Target, a PTS EIIA type-2 domain-containing protein: MSAIAELMSTEDIFLDLEVPSKSRLLQEIARHMEAAHGLPRASVFQSLSLRERLGSTALGAGVAIPHARIGEFHRVRGVYARLRRAISFAAPDGLPVSDVLVLLVPQQVSAAHFEILAEAARMFADRRFRQRLSRCEAAREVRQAFADWPGERPGN

Starting binder, a nanobody (VHH): QVQLVETGGGLVQPGGSLRLSCTASGFIFMIYNMNWVRQAPGKGLEWLSGINGLDFELYYADSVKGRFTISRDNAKNTLYLQMNSLQPDDTAVYFCAKDKKTANFDIGPDLDRLYWGQGTQVTVSS

Predicted starting complex, target first:
Amino acid sequence: MSAIAELMSTEDIFLDLEVPSKSRLLQEIARHMEAAHGLPRASVFQSLSLRERLGSTALGAGVAIPHARIGEFHRVRGVYARLRRAISFAAPDGLPVSDVLVLLVPQQVSAAHFEILAEAARMFADRRFRQRLSRCEAAREVRQAFADWPGERPGN
Amino acid sequence: QVQLVETGGGLVQPGGSLRLSCTASGFIFMIYNMNWVRQAPGKGLEWLSGINGLDFELYYADSVKGRFTISRDNAKNTLYLQMNSLQPDDTAVYFCAKDKKTANFDIGPDLDRLYWGQGTQVTVSS
């Protein structure tokens, strides 16, 4: 069972989110983290934005994994958003992004926290996983898809 | 099948500059630390520089600090080394190297952790 499912509750899952740009996406994520989890909106937005300025967090195939270190908390938190319309993210394959997993990592990070980011990237590289997510109609189905992922497969 | 292909080597006069490139494939580039190492004629491998893929922290050996600049472009799966003020003792085969472990733990001269490219020759000579 993937640990990614445990990083988010159903309120951290957005289906068919409408945003016109990466900047507005990061603003909406920051607003959510403040409202749902008490993290300062400005700190979340600034940290995600600073990381994106170093270079895109898009993986290709319509996927991005924005991430940042956020001080003053002790666990990794995730937010998944499927965008209603894909947006520009400077992806290495030139495609716009519609699948977004945001990962917020404690300032005092360990190797285990970065293994979570690596696992997320491997999950989204799996086309079957992306196809399952595209068919989800409820947040519970999305969480279940993360939980059901069997791991990396040969030749995929 | 991790592939690392270095380009940009060549012959340059002392005091000159070169920019090396390394195109990566077969792995998720963003999540791995990337490094440059070199091997001068008749010498062992020397770690030069590393860059974290997640937060882009930079590390340099004292021998190249201030002269060499590492960078990466995750959108192009490419690692770079800008080399300035080159001297004859910088003559070496330069290797792009992928860390075997994922990002954001200590970057340093532990050569046993690295997967190697084919290398590109840099020759600094009059």

Numbering runs sequentially along each chain, with no antibody scheme. The site combines a nonpolar helical face of the target (Phe114, Leu117, Ala118, Ala121) with strand residues His67 and Arg69 and helical residues Arg51 and Leu54. The binder's CDR1 rests on Ala118, Ala121 and a loop around Leu59. CDR2 reaches Arg51, Leu54, His67, Arg69 and Phe114, and CDR3 lies against Phe114 and Ala118.

Every structure and outcome here comes from computation, and no affinity is measured. Each variant is built on and compared with the baseline, the best design so far.

Variant 1 swaps binder Leu54 to Phe and Thr102 to Ser, which together are predicted to make it bind better. In CDR2, Phe54 keeps leucine's backbone hydrogen bond to target Arg51 and its packing against His67, Phe114 and Leu117. It adds contact with target Val105 and a backbone hydrogen bond to His67. In CDR3, position 102 trades contact with target Ala118 for a hydrogen bond to Arg122. A better-filled pocket and the new polar contact could each help, but their effects cannot be separated. Both swaps enter the baseline.

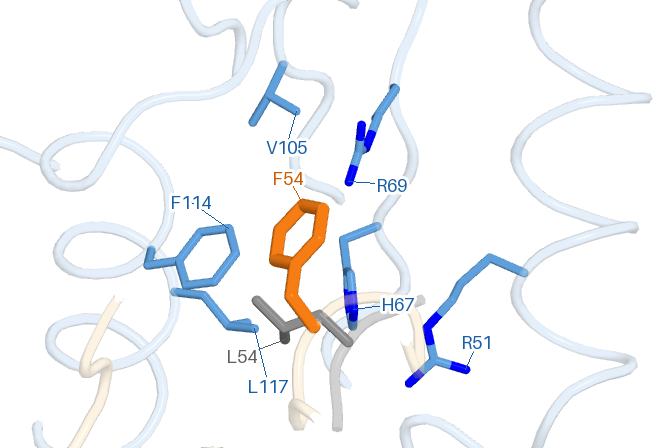
Binder Leu54 to Phe, with the old side chain in gray, the new one in orange, and target Arg51, His67, Arg69, Val105, Phe114 and Leu117 in blue. Here and below, any dashes link polar atoms that lie close in one sampled model; the text follows the consensus of the predictions, so the two can differ.

Variant 2, Asn104 to Gly, is modelled to bind much like the baseline. This CDR3 asparagine only grazes target Phe114, and glycine lightly brushes Ala111 and Phe114, so there seems little to lose. Binder Phe56 gains contact with target Arg51, and binder Ser102 a hydrogen bond to Glu115, without net benefit. Asn104 stays.

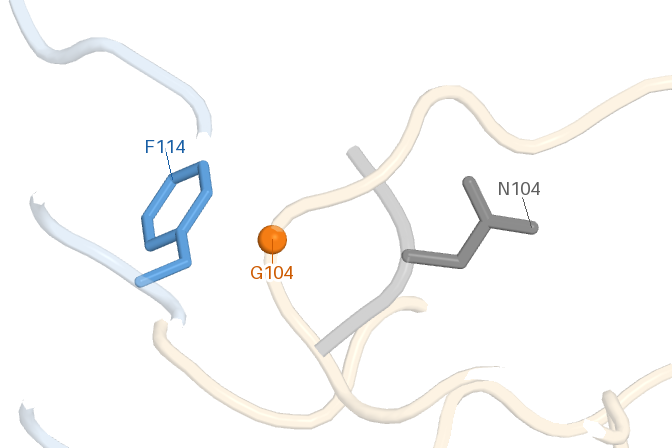
Binder Asn104 to Gly beside target Phe114, with the old binder laid onto the new pose.

Per the model, variant 3, Phe105 to Leu, probably boosts affinity. The CDR3 phenylalanine lies against target Ala111 and Phe114, and leucine keeps both while also reaching Ser110. A smaller aliphatic side chain may settle more easily at the start of this helix. Leu105 joins the baseline.

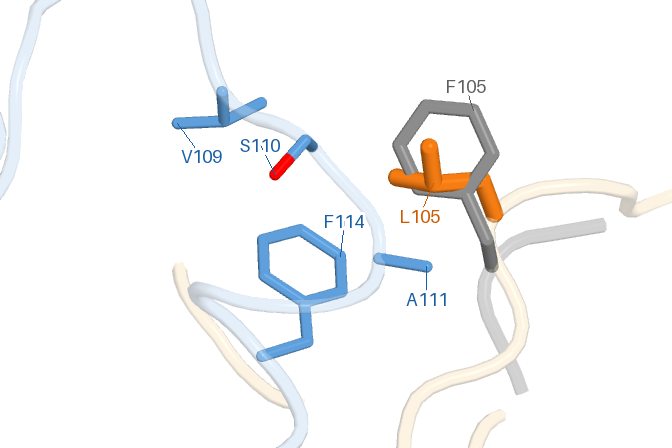
Binder Phe105 to Leu, with target Val109, Ser110, Ala111 and Phe114.

With Ile28 to Pro in place in variant 4, predicted binding falls. Isoleucine in CDR1 covers target Ala121, whereas proline holds no lasting contact. Binder Glu57 also loses a salt bridge to target Arg69, though binder Gly53 gains a backbone hydrogen bond to Arg51. Proline's constrained backbone may shift how the loops sit. Ile28 stays.

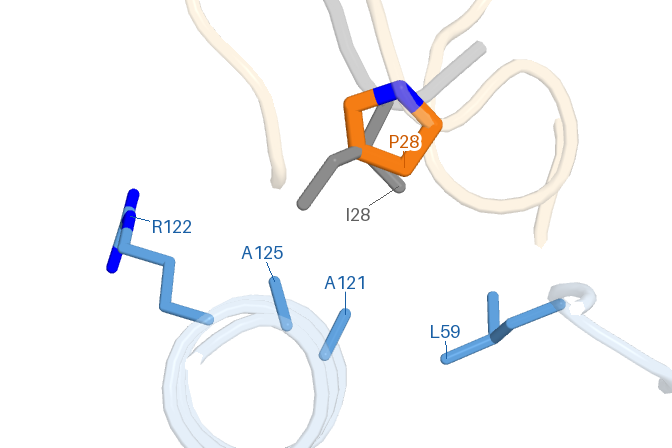
Binder Ile28 to Pro, with target Leu59, Ala121, Arg122 and Ala125.

If Leu105 is swapped to Ile, as in variant 5, the target is expected to find the binder an essentially unchanged partner. Isoleucine keeps target Ser110 and Ala111 but lets go of Phe114, suggesting that either aliphatic shape serves here. The baseline keeps leucine.

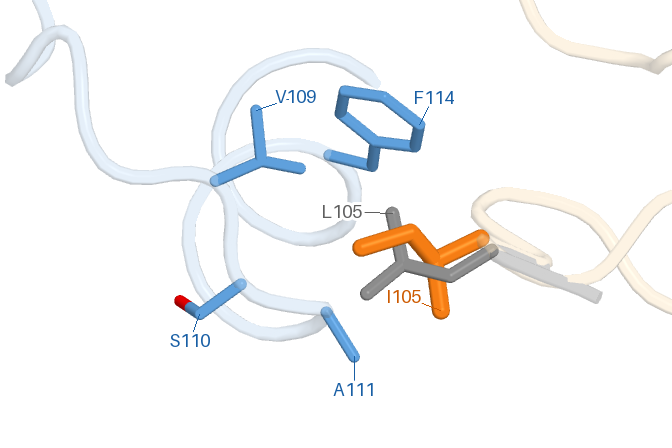
Binder Leu105 to Ile, with target Val109, Ser110, Ala111 and Phe114.

In variant 6, Ser102 to Tyr is predicted to make the nanobody bind worse. Tyrosine retains the hydrogen bond to target Arg122 and adds packing against Glu115, Ala118, Arg122 and Gly155. These contacts alone do not explain the decline, although accommodating so large a ring may carry a cost. Ser102 stays.

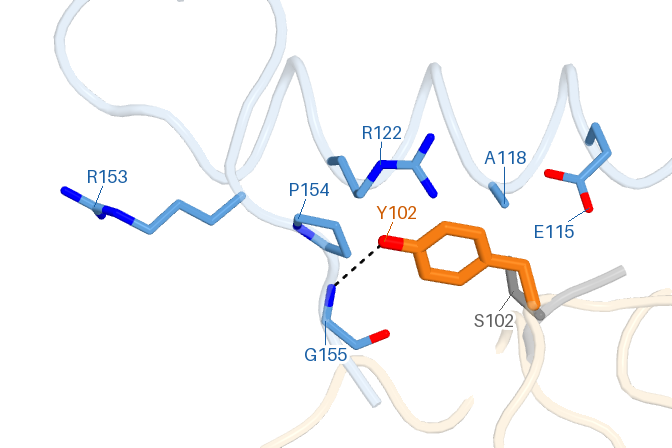
Binder Ser102 to Tyr, with target Glu115, Ala118, Arg122 and Arg153 through Gly155.

Variant 7, pairing Phe56 to Gly with Ala103 to Gly, is modelled to bind more loosely. Binder position 56 loses its hold on target Leu54, and the packing of position 103 against Phe114 and Glu115 fades to glancing contacts. Binder Phe54 picks up target Val109, but the bridge from binder Glu57 to Arg69 disappears. Lost nonpolar surface and floppier loops are plausible causes, with neither swap isolated here. Both are set aside.

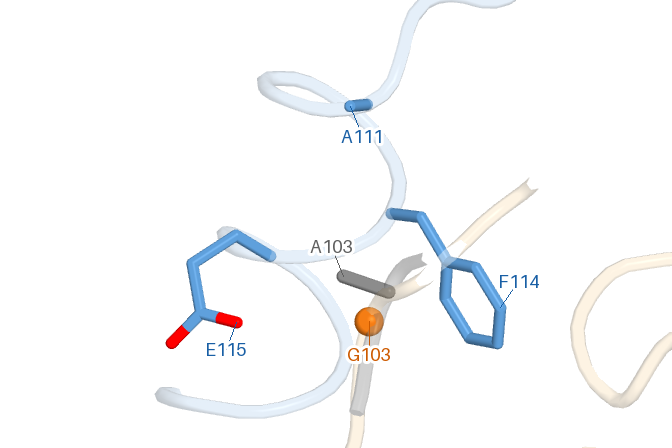
Binder Ala103 to Gly, with target Ala111, Phe114 and Glu115.

Per the model, variant 8, Asp55 to Pro, probably lowers affinity sharply. The CDR2 aspartate forms a salt bridge with target Arg69. With proline the binder cannot be placed reliably, so there are no new contacts to interpret. Removing the charge and restricting the backbone could both contribute. Asp55 stays.

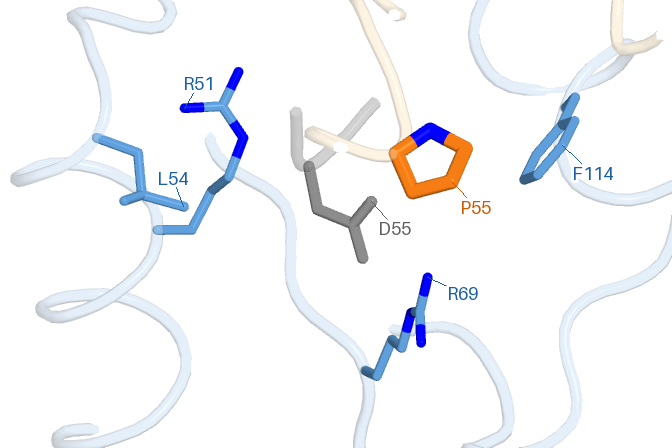
Binder Asp55 to Pro, with target Arg51, Leu54, Arg69 and Phe114.

With Phe56 to Pro in variant 9, computed binding falls. The aromatic ring leans on target Leu54, while proline finds no stable partner. Nearby, binder Phe54 exchanges target Val105 for Ala118. Both glycine and proline at position 56 give up the leucine contact, which suggests that a sizeable hydrophobic side chain is useful. Phe56 stays.

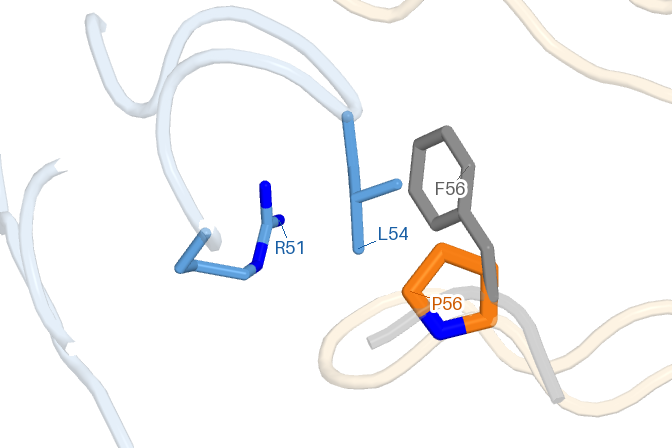
Binder Phe56 to Pro, with target Arg51 and Leu54.

If Tyr32 is swapped to Phe, as in variant 10, the binder is expected to be about as tight a partner as before. The CDR1 tyrosine only skims target Arg122, and phenylalanine makes no persistent contact, so the hydroxyl appears to matter little. The baseline is unchanged.

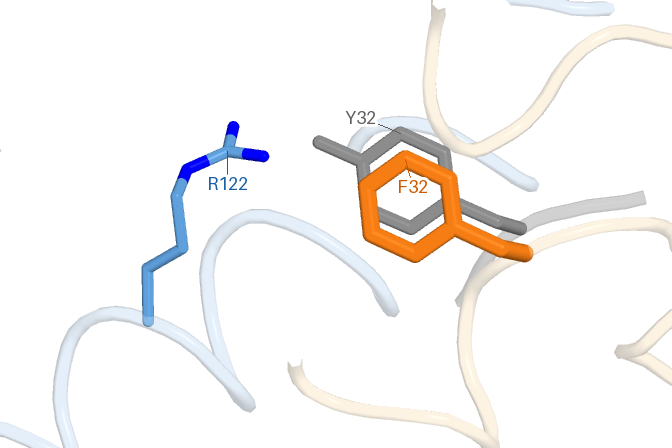
Binder Tyr32 to Phe, with target Arg122.

In variant 11, Asn52 to Arg is predicted to make the nanobody bind better. Asparagine in CDR2 scarcely reaches target Phe114, whereas arginine lies against it, at the price of bringing a positive charge near target Arg69. Binder Phe54 moves from target Val105 to Ala118, and binder Leu105 releases Ala111. The added packing may outweigh the repulsion, perhaps helped by the binder's acidic Asp55 and Glu57. Arg52 is carried forward.

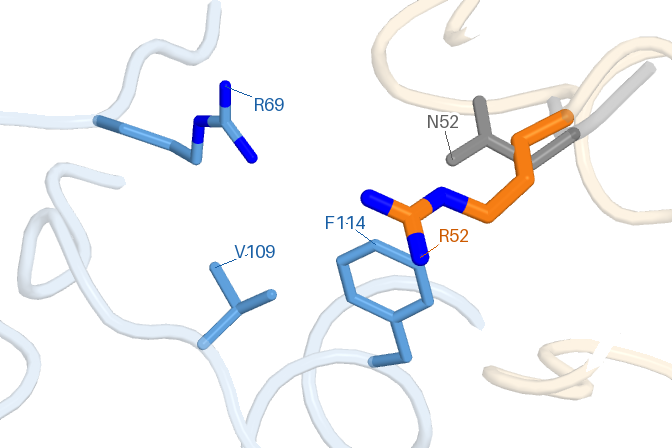
Binder Asn52 to Arg, with target Arg69, Val109 and Phe114.

Variant 12, Asp55 to Leu, is modelled to bind far more loosely. Leucine contacts target His67, Ala68, Arg69, Val105, Val109 and Phe114, with a backbone hydrogen bond to His67. Binder Leu105 regains Ala111, and binder Arg52 no longer sits near Arg69. However, the aspartate's salt bridge is gone, as are the backbone hydrogen bonds from binder Phe54 to Arg51 and His67. Taken with the proline result, this suggests that the charge pair anchors CDR2 in a way extra packing cannot replace. Asp55 stays.

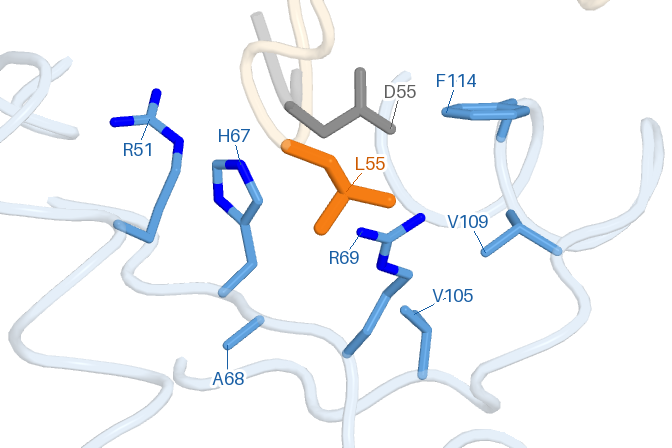
Binder Asp55 to Leu, with target residues including Arg51, His67, Arg69 and Phe114.

Per the model, variant 13, Ala103 to Ser, probably leaves affinity about where it is. Alanine sits against target Phe114 and Glu115, and serine meets them only lightly. A small polar group seems tolerated but offers no gain, so Ala103 remains.

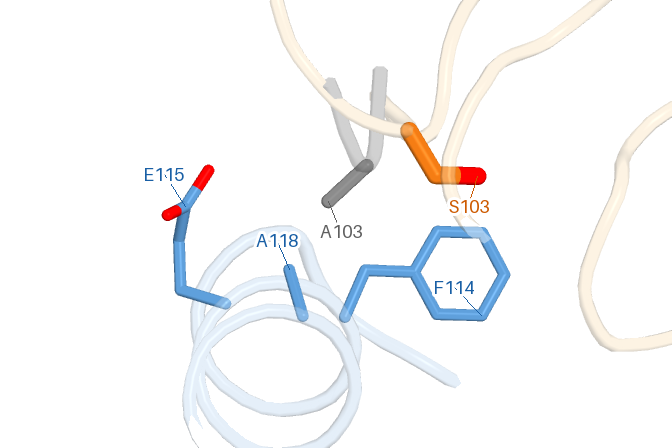
Binder Ala103 to Ser, with target Phe114, Glu115 and Ala118.

With Ile31 to Phe in variant 14, predicted binding falls steeply. In the baseline, this CDR1 isoleucine nestles against target Ala118 and Arg122. The variant yields no trustworthy arrangement of the complex, so it is only an inference that the ring is too bulky for the space against the helix. Ile31 stays.

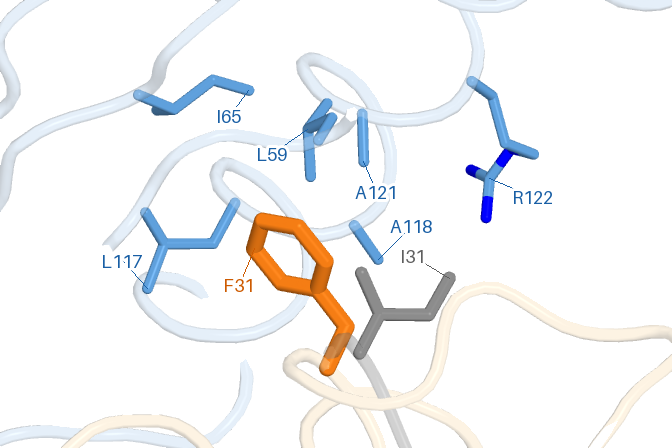
Binder Ile31 to Phe, with target Leu59, Ile65, Leu117, Ala118, Ala121 and Arg122.

If Gly53 is swapped to Ala, as in variant 15, the target is expected to find the binder a tighter partner. Glycine grazes target Arg51 and alanine grazes Phe114, a difference too faint to explain the gain. Alanine may instead steady the CDR2 backbone. Ala53 enters the baseline.

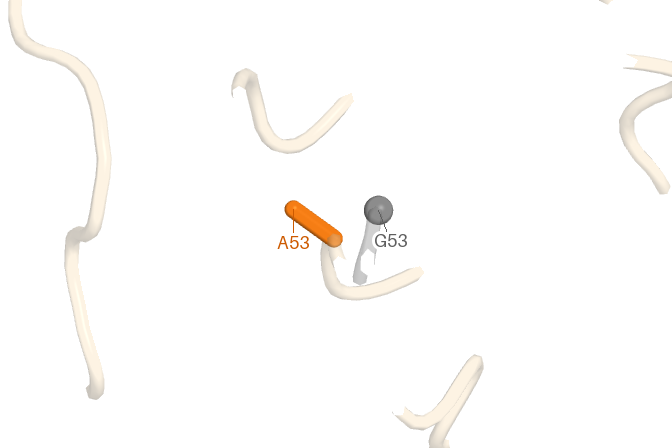
Binder Gly53 to Ala, with no target residue near enough to be drawn.

Variant 15 ranks best overall, carrying Asn52 to Arg, Gly53 to Ala, Leu54 to Phe, Thr102 to Ser and Phe105 to Leu. It is predicted to bind far better than the start, and its interface is modelled with confidence.

Final binder: QVQLVETGGGLVQPGGSLRLSCTASGFIFMIYNMNWVRQAPGKGLEWLSGIRAFDFELYYADSVKGRFTISRDNAKNTLYLQMNSLQPDDTAVYFCAKDKKSANLDIGPDLDRLYWGQGTQVTVSS

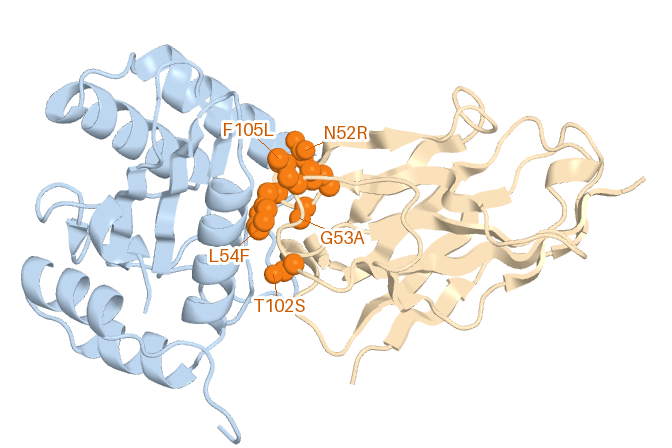
The whole final complex, with the target in pale blue, the binder in pale orange, and side chains that differ from the start as orange spheres.

Against this target, the predictions favor an interface centered on CDR2. Binder Asp55 supplies a negative charge for target Arg69, supported by binder Glu57. Binder Phe54, tested only alongside Ser102, sets an aromatic ring among target His67, Phe114, Leu117 and Ala118, with backbone hydrogen bonds to Arg51 and His67. Binder Phe56 provides hydrophobic cover for target Leu54 and Arg51. Arginine is favored at binder position 52, where it reaches Phe114, and alanine over glycine at 53.

In the binder's other loops, the predictions favor isoleucine at 28 and 31, leucine or isoleucine at 105, a small hydrogen-bonding residue at 102 facing target Arg122, and alanine or serine at 103. Positions 32 and 104 tolerate the swaps tried. They disfavor losing the acid at 55, even for more packing, as well as stripping the ring from 56, placing proline at 28, 55 or 56, and putting bulky aromatics at 31 or 102.